Q: The target is an acylphosphatase from Lactobacillaceae, with this sequence: MRTVALTVFGRVQGVGFRYATKIAADQCDVNGIVRNLLNGAVYIEASGASAKIAKFIGKIKQSPTPYGKVTRIDLVDLQPKHYTDFRITN

The starting minibinder is: NSPKFSEEEIKMIIKDAEEMLKEAENMSKEEIELMLQILREPIEHLKEQGNKYYKKMEKIYKEVEKILAQ

Predicted structure:
């Protein structure tokens, strides 16, 4: 069980990124949250098996929406958190 | 097997669609075509769930389509 926080920079707000992140999370069988930050970034927490987390990170790096563009991701490993679903929180 | 969305999540998805429409007037034809692809999947998911907001999403989709047709 691995829990990560991603802060995703680029053209990521107002382009369907949060919707596509939730779809990608469900496809990878990871749970957590995604939300917009005031600085224009998208913040993600994802929890699941390490291999599923790695697959999920790969999808985010490639931008899960065609019009979105990811220019930088800040990744932090967190203490394990239990999430029962993946939700858009803001 | 489609993910379910709460009403709050749907409002956020609609807000993103409105931002896409606002930006579409300044985009290339190729970029507008990508925006239409982005919009179709949420509309289909909302329809499958019987969510009344799919009609608002369809209206936005048609507005973006009009810009592409110019």
């Amino acid at each position: 069980m691995r829990t990560v926080a991603l802060t995703v920079f680029g053209r990521v707000q107002g382009v369907g990124f949060r919707y596509a992140t939730k779809i990608a999370a469900d496809q990878c069988d990871v749970n957590g949250i995604v939300r917009n930050l005031l600085n224009g970034a998208v913040y993600i927490e994802a929890s699941g098996a390490s291999a599923k987390i790695a697959k999920f990170i790969g999808k985010i790096k490639q931008s899960p929406t065609p019009y979105g563009k990811v220019t930088r991701i800040d990744l932090v490993d967190l203490q394990p958190k239990h999430y029962t679903d993946f939700r858009i929180t803001n | 097997n489609s993910p379910k969305f709460s009403e709050e999540e749907i409002k956020m998805i609609i807000k993103d669609a409105e931002e896409m429409l606002k930006e579409a007037e300044n985009m290339s034809k190729e970029e507008i075509e990508l925006m239409l692809q982005i919009l179709r999947e949420p509309i289909e998911h909302l329809k499958e769930q019987g969510n009344k907001y799919y009609k608002k999403m369809e209206k936005i989709y048609k507005e973006v389509e009009k810009i592409l047709a110019q």

A: All structures and binding effects here are predicted rather than measured, and may be mistaken.

Q: The first step is M12F. Binder M12, in helix 1, rests against target I88, T89 and N90. Is the substitution likely to reinforce the interaction?

A: Yes, it is predicted to reinforce it greatly, and this variant becomes the current lead. F12 meets the same residues, and binder P3 gains contact with target K22. A broad, rigid ring probably covers the target's C-terminal end better than flexible methionine does.

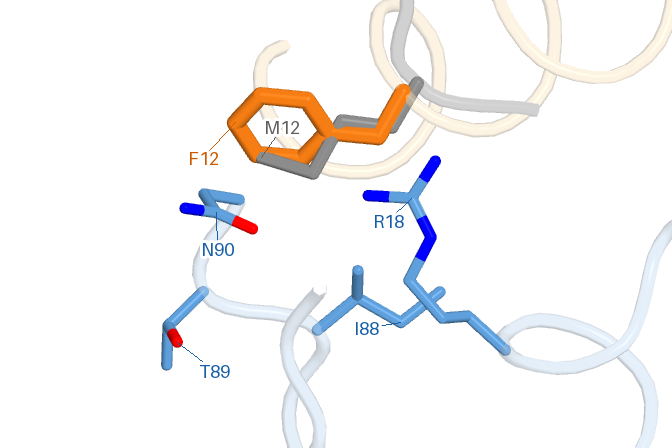
M12F beside target R18, I88, T89 and N90, with the old side chain gray, the new one orange and target residues blue. Here and below, any dashes link polar atoms that lie close in one sampled model; the text counts only contacts that most of the models share.

Q: Binder M27, in the loop between the helices, touches target Y67, while I38 in helix 2 touches target P66 and Y67. Do M27L and I38V strengthen the binder's hold?

A: Yes, predicted binding strengthens, and both are carried forward. The new residues keep those partners, and binder D16 gains a hydrogen bond to the backbone of target G16. More compact hydrophobic side chains may let the binder settle closer, though neither substitution can be credited alone.

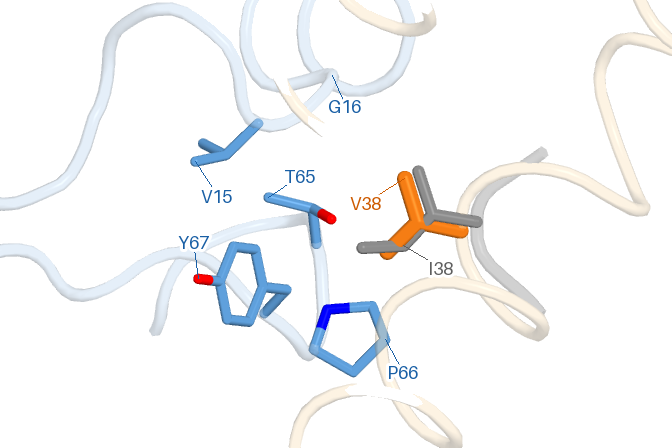
I38V with target V15, G16, T65, P66 and Y67.

Q: Binder E9 forms a salt bridge with target K22 and a hydrogen bond to the backbone of target I88. Binder M35 lies against target Y67. Could E9Q with M35K weaken the interaction?

A: Yes, the prediction is a severe weakening, so the current lead stays. No reliable bound arrangement emerges. Plausibly, glutamine gives up the attraction to K22 while lysine brings a charge into a hydrophobic contact.

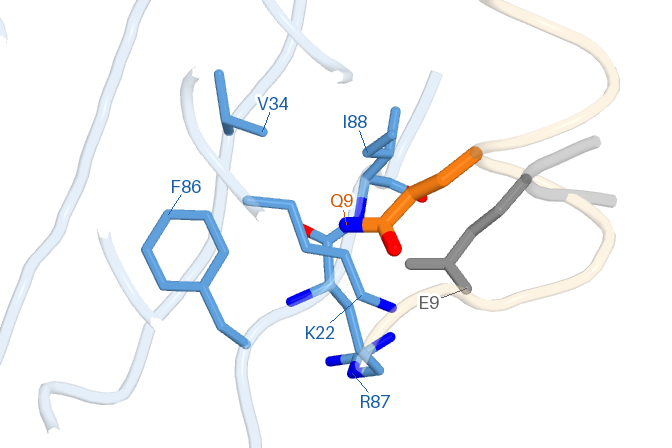
E9Q overlaid on the earlier pose, near target K22, F86, R87 and I88.

Q: Binder I13 touches target Y19, and binder E31 touches target Y67. Do I13S and E31D together raise, lower or preserve binding?

A: They lower predicted binding sharply and are dropped. The variant cannot be placed with confidence. Both side chains get shorter, and serine may strip hydrophobic cover from Y19, but its effect cannot be separated from that of E31D.

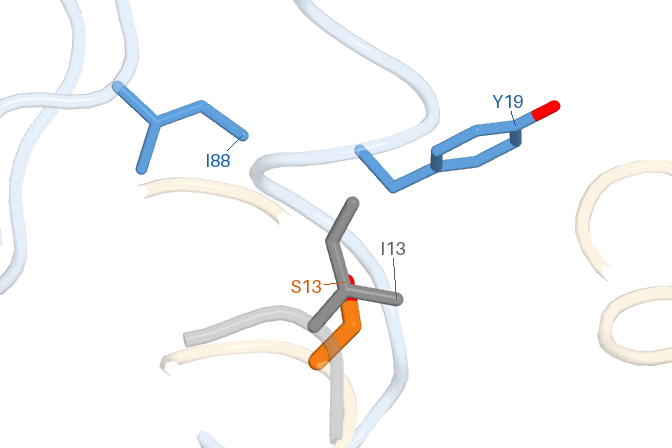
I13S overlaid on the earlier pose, with target Y19 and I88.

Q: In the binder's N-terminal loop, K4 makes a backbone hydrogen bond to target K22, and F5 nestles against target Y19 and K22. Do K4M and F5Y make the binder stickier?

A: No, it is predicted to be far less sticky, and neither is kept. There is no dependable model of the complex. Tyrosine's added hydroxyl might fit poorly where phenylalanine sits, or losing the lysine might alter how the loop behaves.

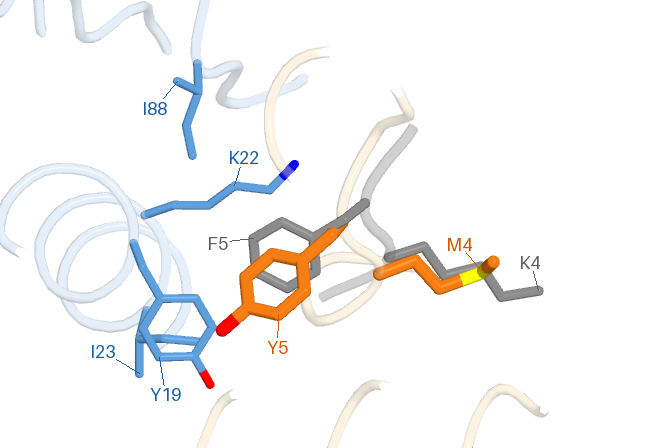
F5Y and K4M superimposed on the earlier pose, near target Y19, K22, I23 and I88.

Q: Binder P42, in helix 2, sits against target Y19. If the current lead acquires P42A, which way would binding move?

A: Downward, by the prediction, so proline stays. A42 still touches Y19, and binder E41 gains a backbone hydrogen bond with that tyrosine, but binder P3 loses contact with target K22. Although alanine usually suits a helix better, proline may supply a local shape that fits this surface.

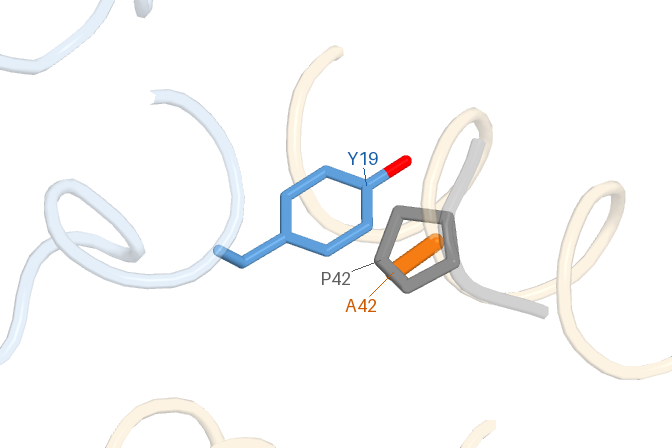
P42A next to target Y19.

Q: Binder F12 covers target I88, T89 and N90. Binder D16 lies against target G14 and G16, hydrogen-bonds to the G16 backbone and forms a salt bridge with target R18. Are F12N and D16W likely to reinforce the interaction?

A: No, they are expected to undermine it badly, and the current lead stands. The binder finds no convincing placement. Asparagine gives up the aromatic surface, while tryptophan cannot pair with R18 as an acid does and is probably too bulky for the glycine-rich loop.

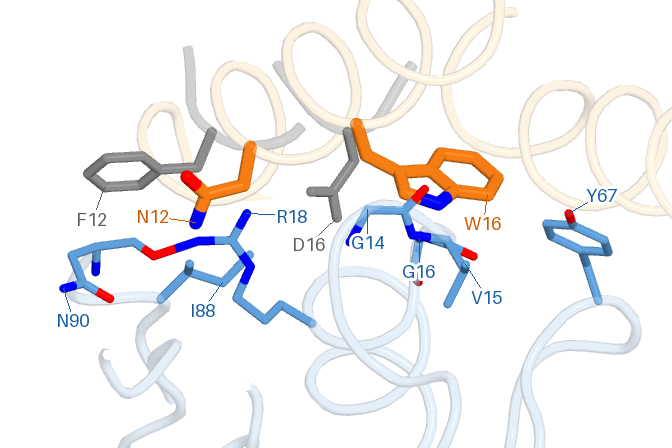
D16W and F12N overlaid on the earlier pose, with target G14, G16, R18, I88 and N90.

Q: Neither binder I10 in helix 1 nor E44 in helix 2 touches the target consistently. Do I10A and E44K strengthen the hold?

A: Yes, computed binding strengthens, and both join the current lead. Neither new residue makes a lasting contact. Elsewhere, binder F12 gains a backbone hydrogen bond with target R18, and binder D16 gains one to the backbone of target G14. Binder M20 now reaches target Y67 as binder L34 slips away from it. The benefit seems indirect, perhaps through a shift in how the helices sit.

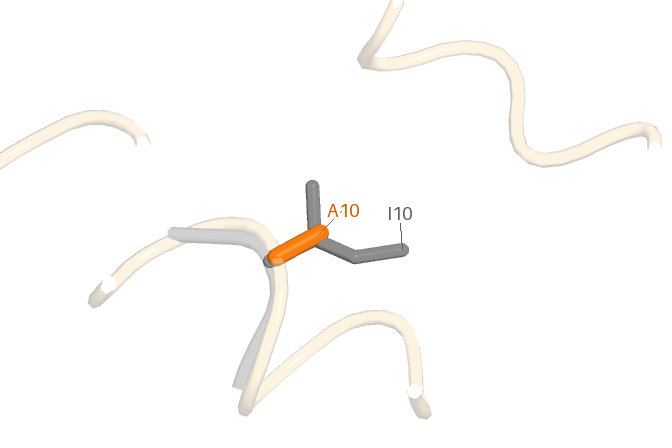
I10A, with no target residue near enough to be drawn.

Q: Binder P42 leans on target Y19, and binder H45 hydrogen-bonds to it. Could P42H with H45F weaken the interaction?

A: Yes, a large loss is predicted, so both are rejected. The modelled placement is too uncertain to give new contacts. Histidine at position 42 may crowd Y19, and phenylalanine at 45 cannot make a side-chain hydrogen bond.

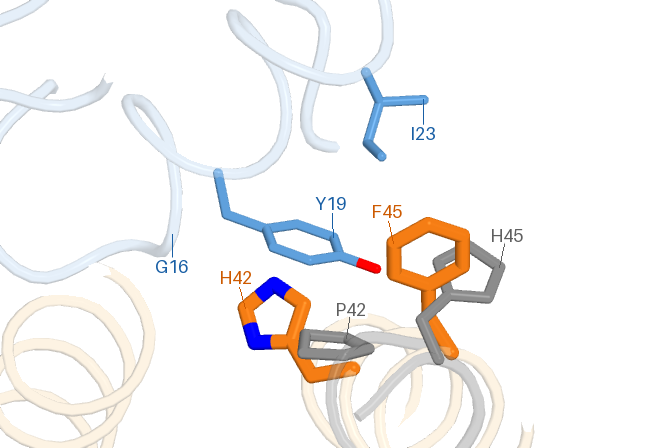
H45F and P42H with target G16, Y19 and I23.

Q: Binder F5 now contacts target Y19, K22 and I23, while binder E41 touches Y19 and hydrogen-bonds to it. Do F5H and E41F raise, lower or preserve binding?

A: They lower it greatly in the prediction, leaving the current lead in place. No trustworthy complex results. Histidine is smaller and more polar than the ring it replaces, and F41 lacks glutamate's hydrogen-bonding group, so either could disturb the fit around Y19.

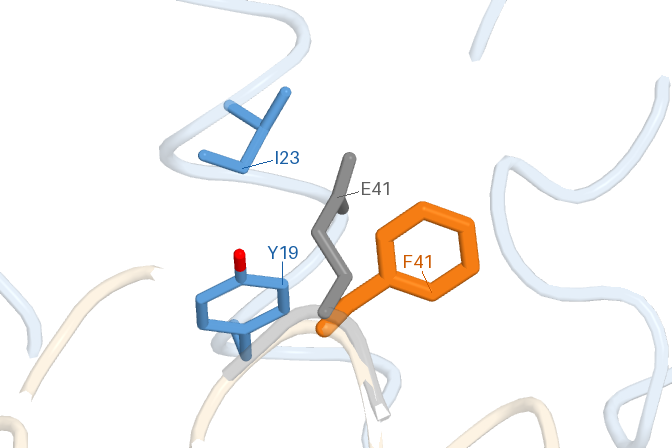
E41F superimposed on the earlier pose, beside target Y19 and I23.

Q: Binder L27 rests on target Y67. Does L27F make the binder stickier?

A: No, it is modelled as less sticky, so leucine remains. F27 only grazes Y67, although binder L34 regains contact with it. The larger ring apparently cannot reach the tyrosine as neatly from this loop, so pairing aromatics is no automatic gain.

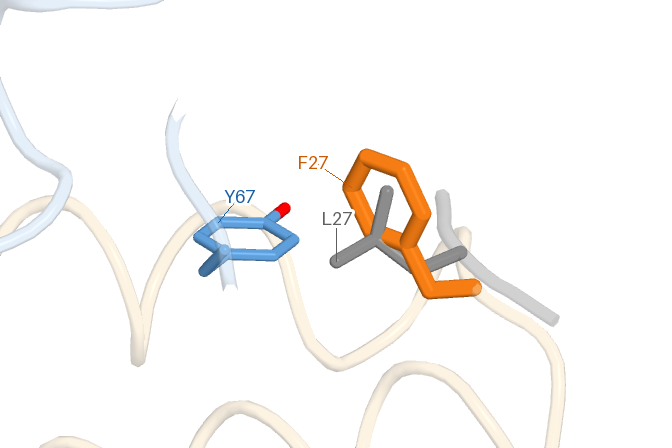
L27F beside target Y67.

Q: Binder M20 contacts target V15 and Y67, while binder L34 just brushes target P66 and Y67. With M20T and L34I, which way would binding move?

A: Steeply downward, the prediction says, and neither is adopted. The bound position is unresolved. Threonine is probably too short and polar to span V15 and Y67, and both new residues branch close to the backbone, which can destabilize helices.

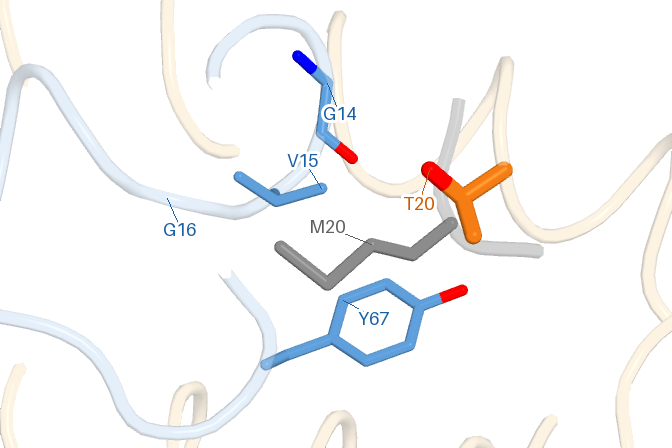
M20T overlaid on the earlier pose, with target G14, V15, G16 and Y67.

Q: Binder M20 spans target V15 and Y67, and binder M35 also meets Y67. Are M20L and M35E likely to reinforce the interaction?

A: No, they are predicted to undermine it severely, so the current lead is unchanged. No clear binding arrangement appears. Leucine may lack methionine's reach, or glutamate may place a charge where Y67 favors a nonpolar neighbor.

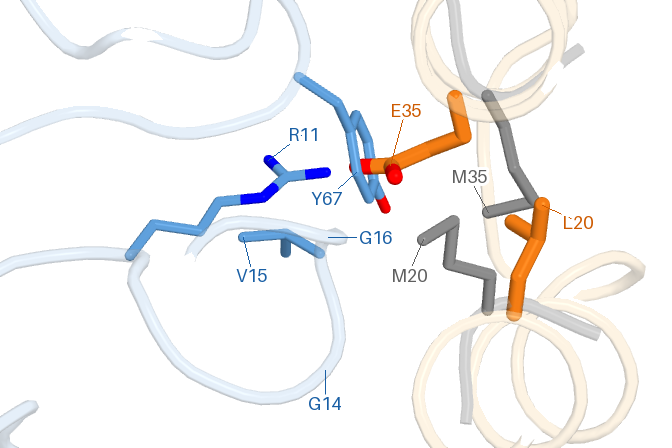
M20L and M35E superimposed on the earlier pose, near target R11, G14, V15, G16 and Y67.

Q: Binder F12 covers target I88, T89 and N90 and has a backbone hydrogen bond with target R18. Binder E41 hydrogen-bonds to target Y19. Do F12Y and E41D strengthen the hold?

A: No, predicted binding stays roughly where it is, and the pair is not taken up. Y12 keeps phenylalanine's contacts, while D41 touches Y19 without the hydrogen bond. This suggests that position 12 accepts either ring and that the bond is dispensable, unless opposing effects cancel.

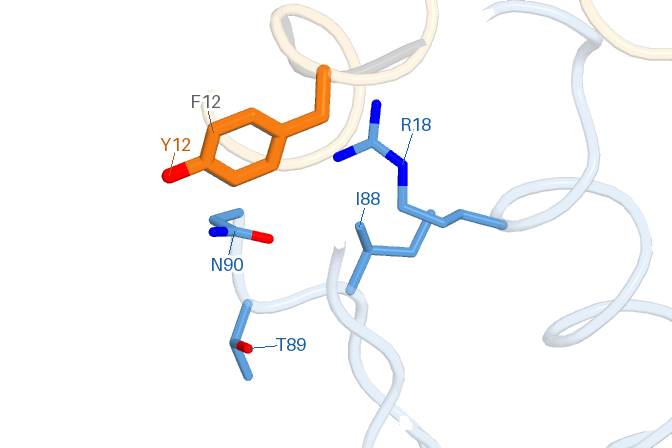
F12Y with target R18, I88, T89 and N90.

Q: Binder E30, in helix 2, has no persistent partner on the target. Could E30K weaken the interaction?

A: That is unlikely; computed binding stays similar, and the current lead keeps E30. K30 has no regular partner either, which probably explains why reversing the charge matters so little.

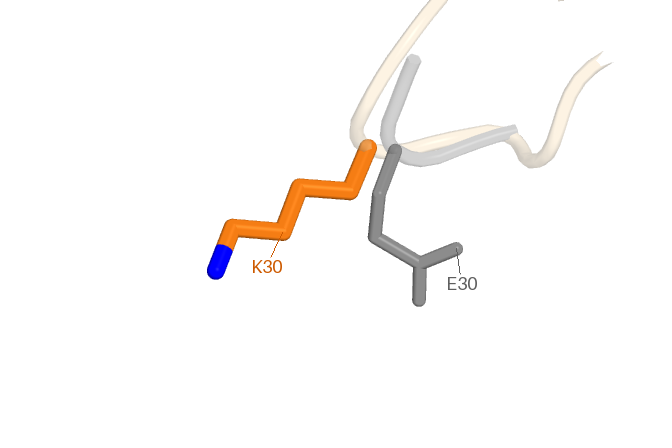
E30K, with no target residue close enough to show.

Q: Binder E9 pairs with target K22 and bonds to the backbone of target I88, while binder F12 lies over target I88, T89 and N90. Do E9F and F12E raise, lower or preserve binding?

A: They lower predicted binding drastically and are discarded. The resulting pose is unreliable. The binder still has an acid and a ring, but their placement seems crucial: the swap takes the charge away from K22 and sets it beside hydrophobic I88.

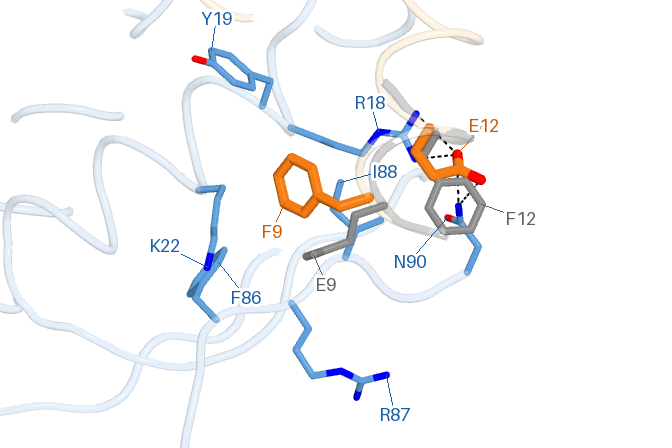
E9F and F12E among target R18, Y19, K22, I88 and N90.

Q: Binder M35, in helix 2, touches target Y67. Does M35I make the binder stickier?

A: Yes, it is predicted to be stickier, and this becomes the current lead. I35 touches the same tyrosine, so the contacts alone do not explain the gain. A less flexible hydrophobic side chain may lose less freedom on binding.

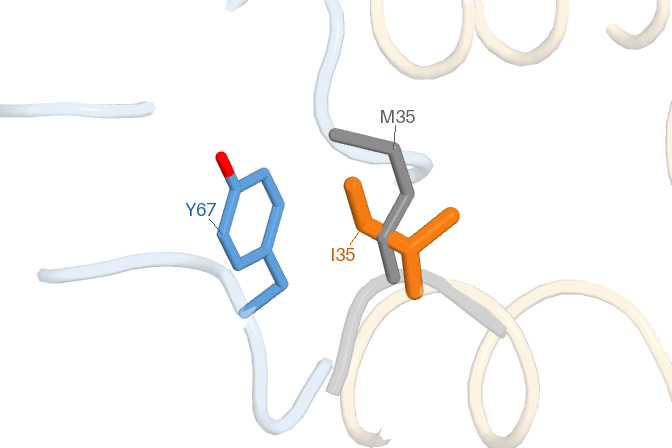
M35I next to target Y67.

Q: Binder E9 still has its salt bridge to target K22 and its hydrogen bond to the target I88 backbone. If the current lead acquires E9Q alone, which way would binding move?

A: Far downward, in the prediction, so glutamate stays. Q9 keeps the hydrogen bond and touches target R87 and I88, but the salt bridge is gone. Binder P3 also loses target K22 and D26, and binder F5 loses target I23. Since glutamine is nearly the same size, the charge probably anchors this end of the binder. E9Q could thus account for the earlier loss with M35K, leaving that lysine's own effect unknown.

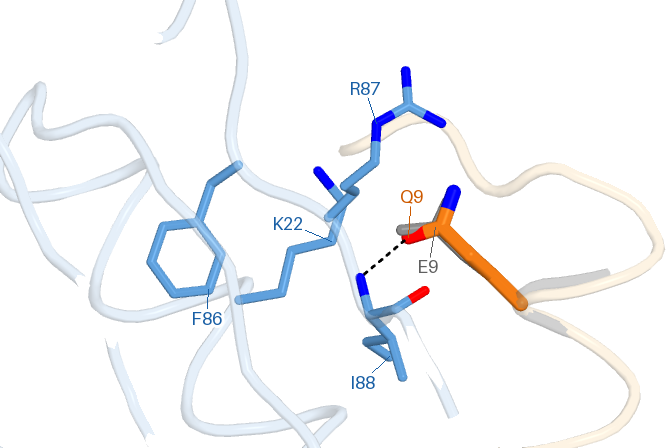
E9Q with target K22, F86, R87 and I88.

Q: Which design comes out best overall?

A: The one carrying I10A, M12F, M27L, M35I, I38V and E44K, which has a confidently modelled interface and is predicted to bind far better than the start.

Its sequence is: NSPKFSEEEAKFIIKDAEEMLKEAENLSKEEIELILQVLREPIKHLKEQGNKYYKKMEKIYKEVEKILAQ

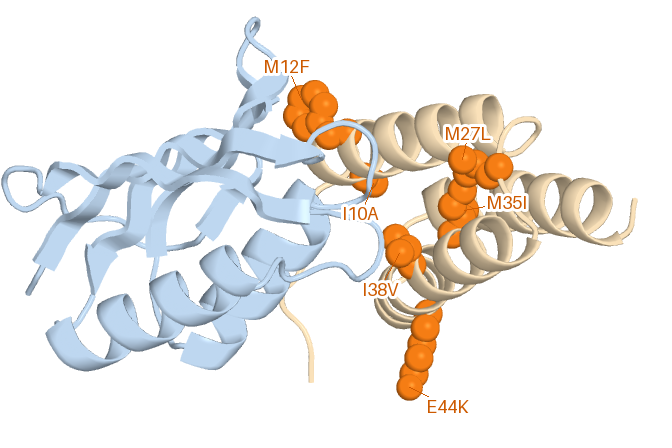
The whole final complex, with the target pale blue, the binder pale orange and side chains that differ from the start as orange spheres.

Q: What does this target want from a binder?

A: Single substitutions give the clearest evidence. The predictions favor glutamate at binder position 9, facing target K22, and an aromatic ring at 12, over target I88, T89 and N90. Against target Y67 they prefer leucine to phenylalanine at 27, and isoleucine to methionine at 35. Beside target Y19 they prefer proline to alanine at 42.

Paired substitutions give less certain support for keeping binder D16 at target R18 and the glycine-rich loop, binder M20 across target V15 and Y67, and binder V38 by target P66. Around target Y19, they point to the binder's hydrophobic F5 and I13 and its hydrogen-bonding H45.

The predictions argue against neutralizing the salt-bridging acids, putting polar or charged groups into hydrophobic contacts, and adding bulk where a compact side chain already fits.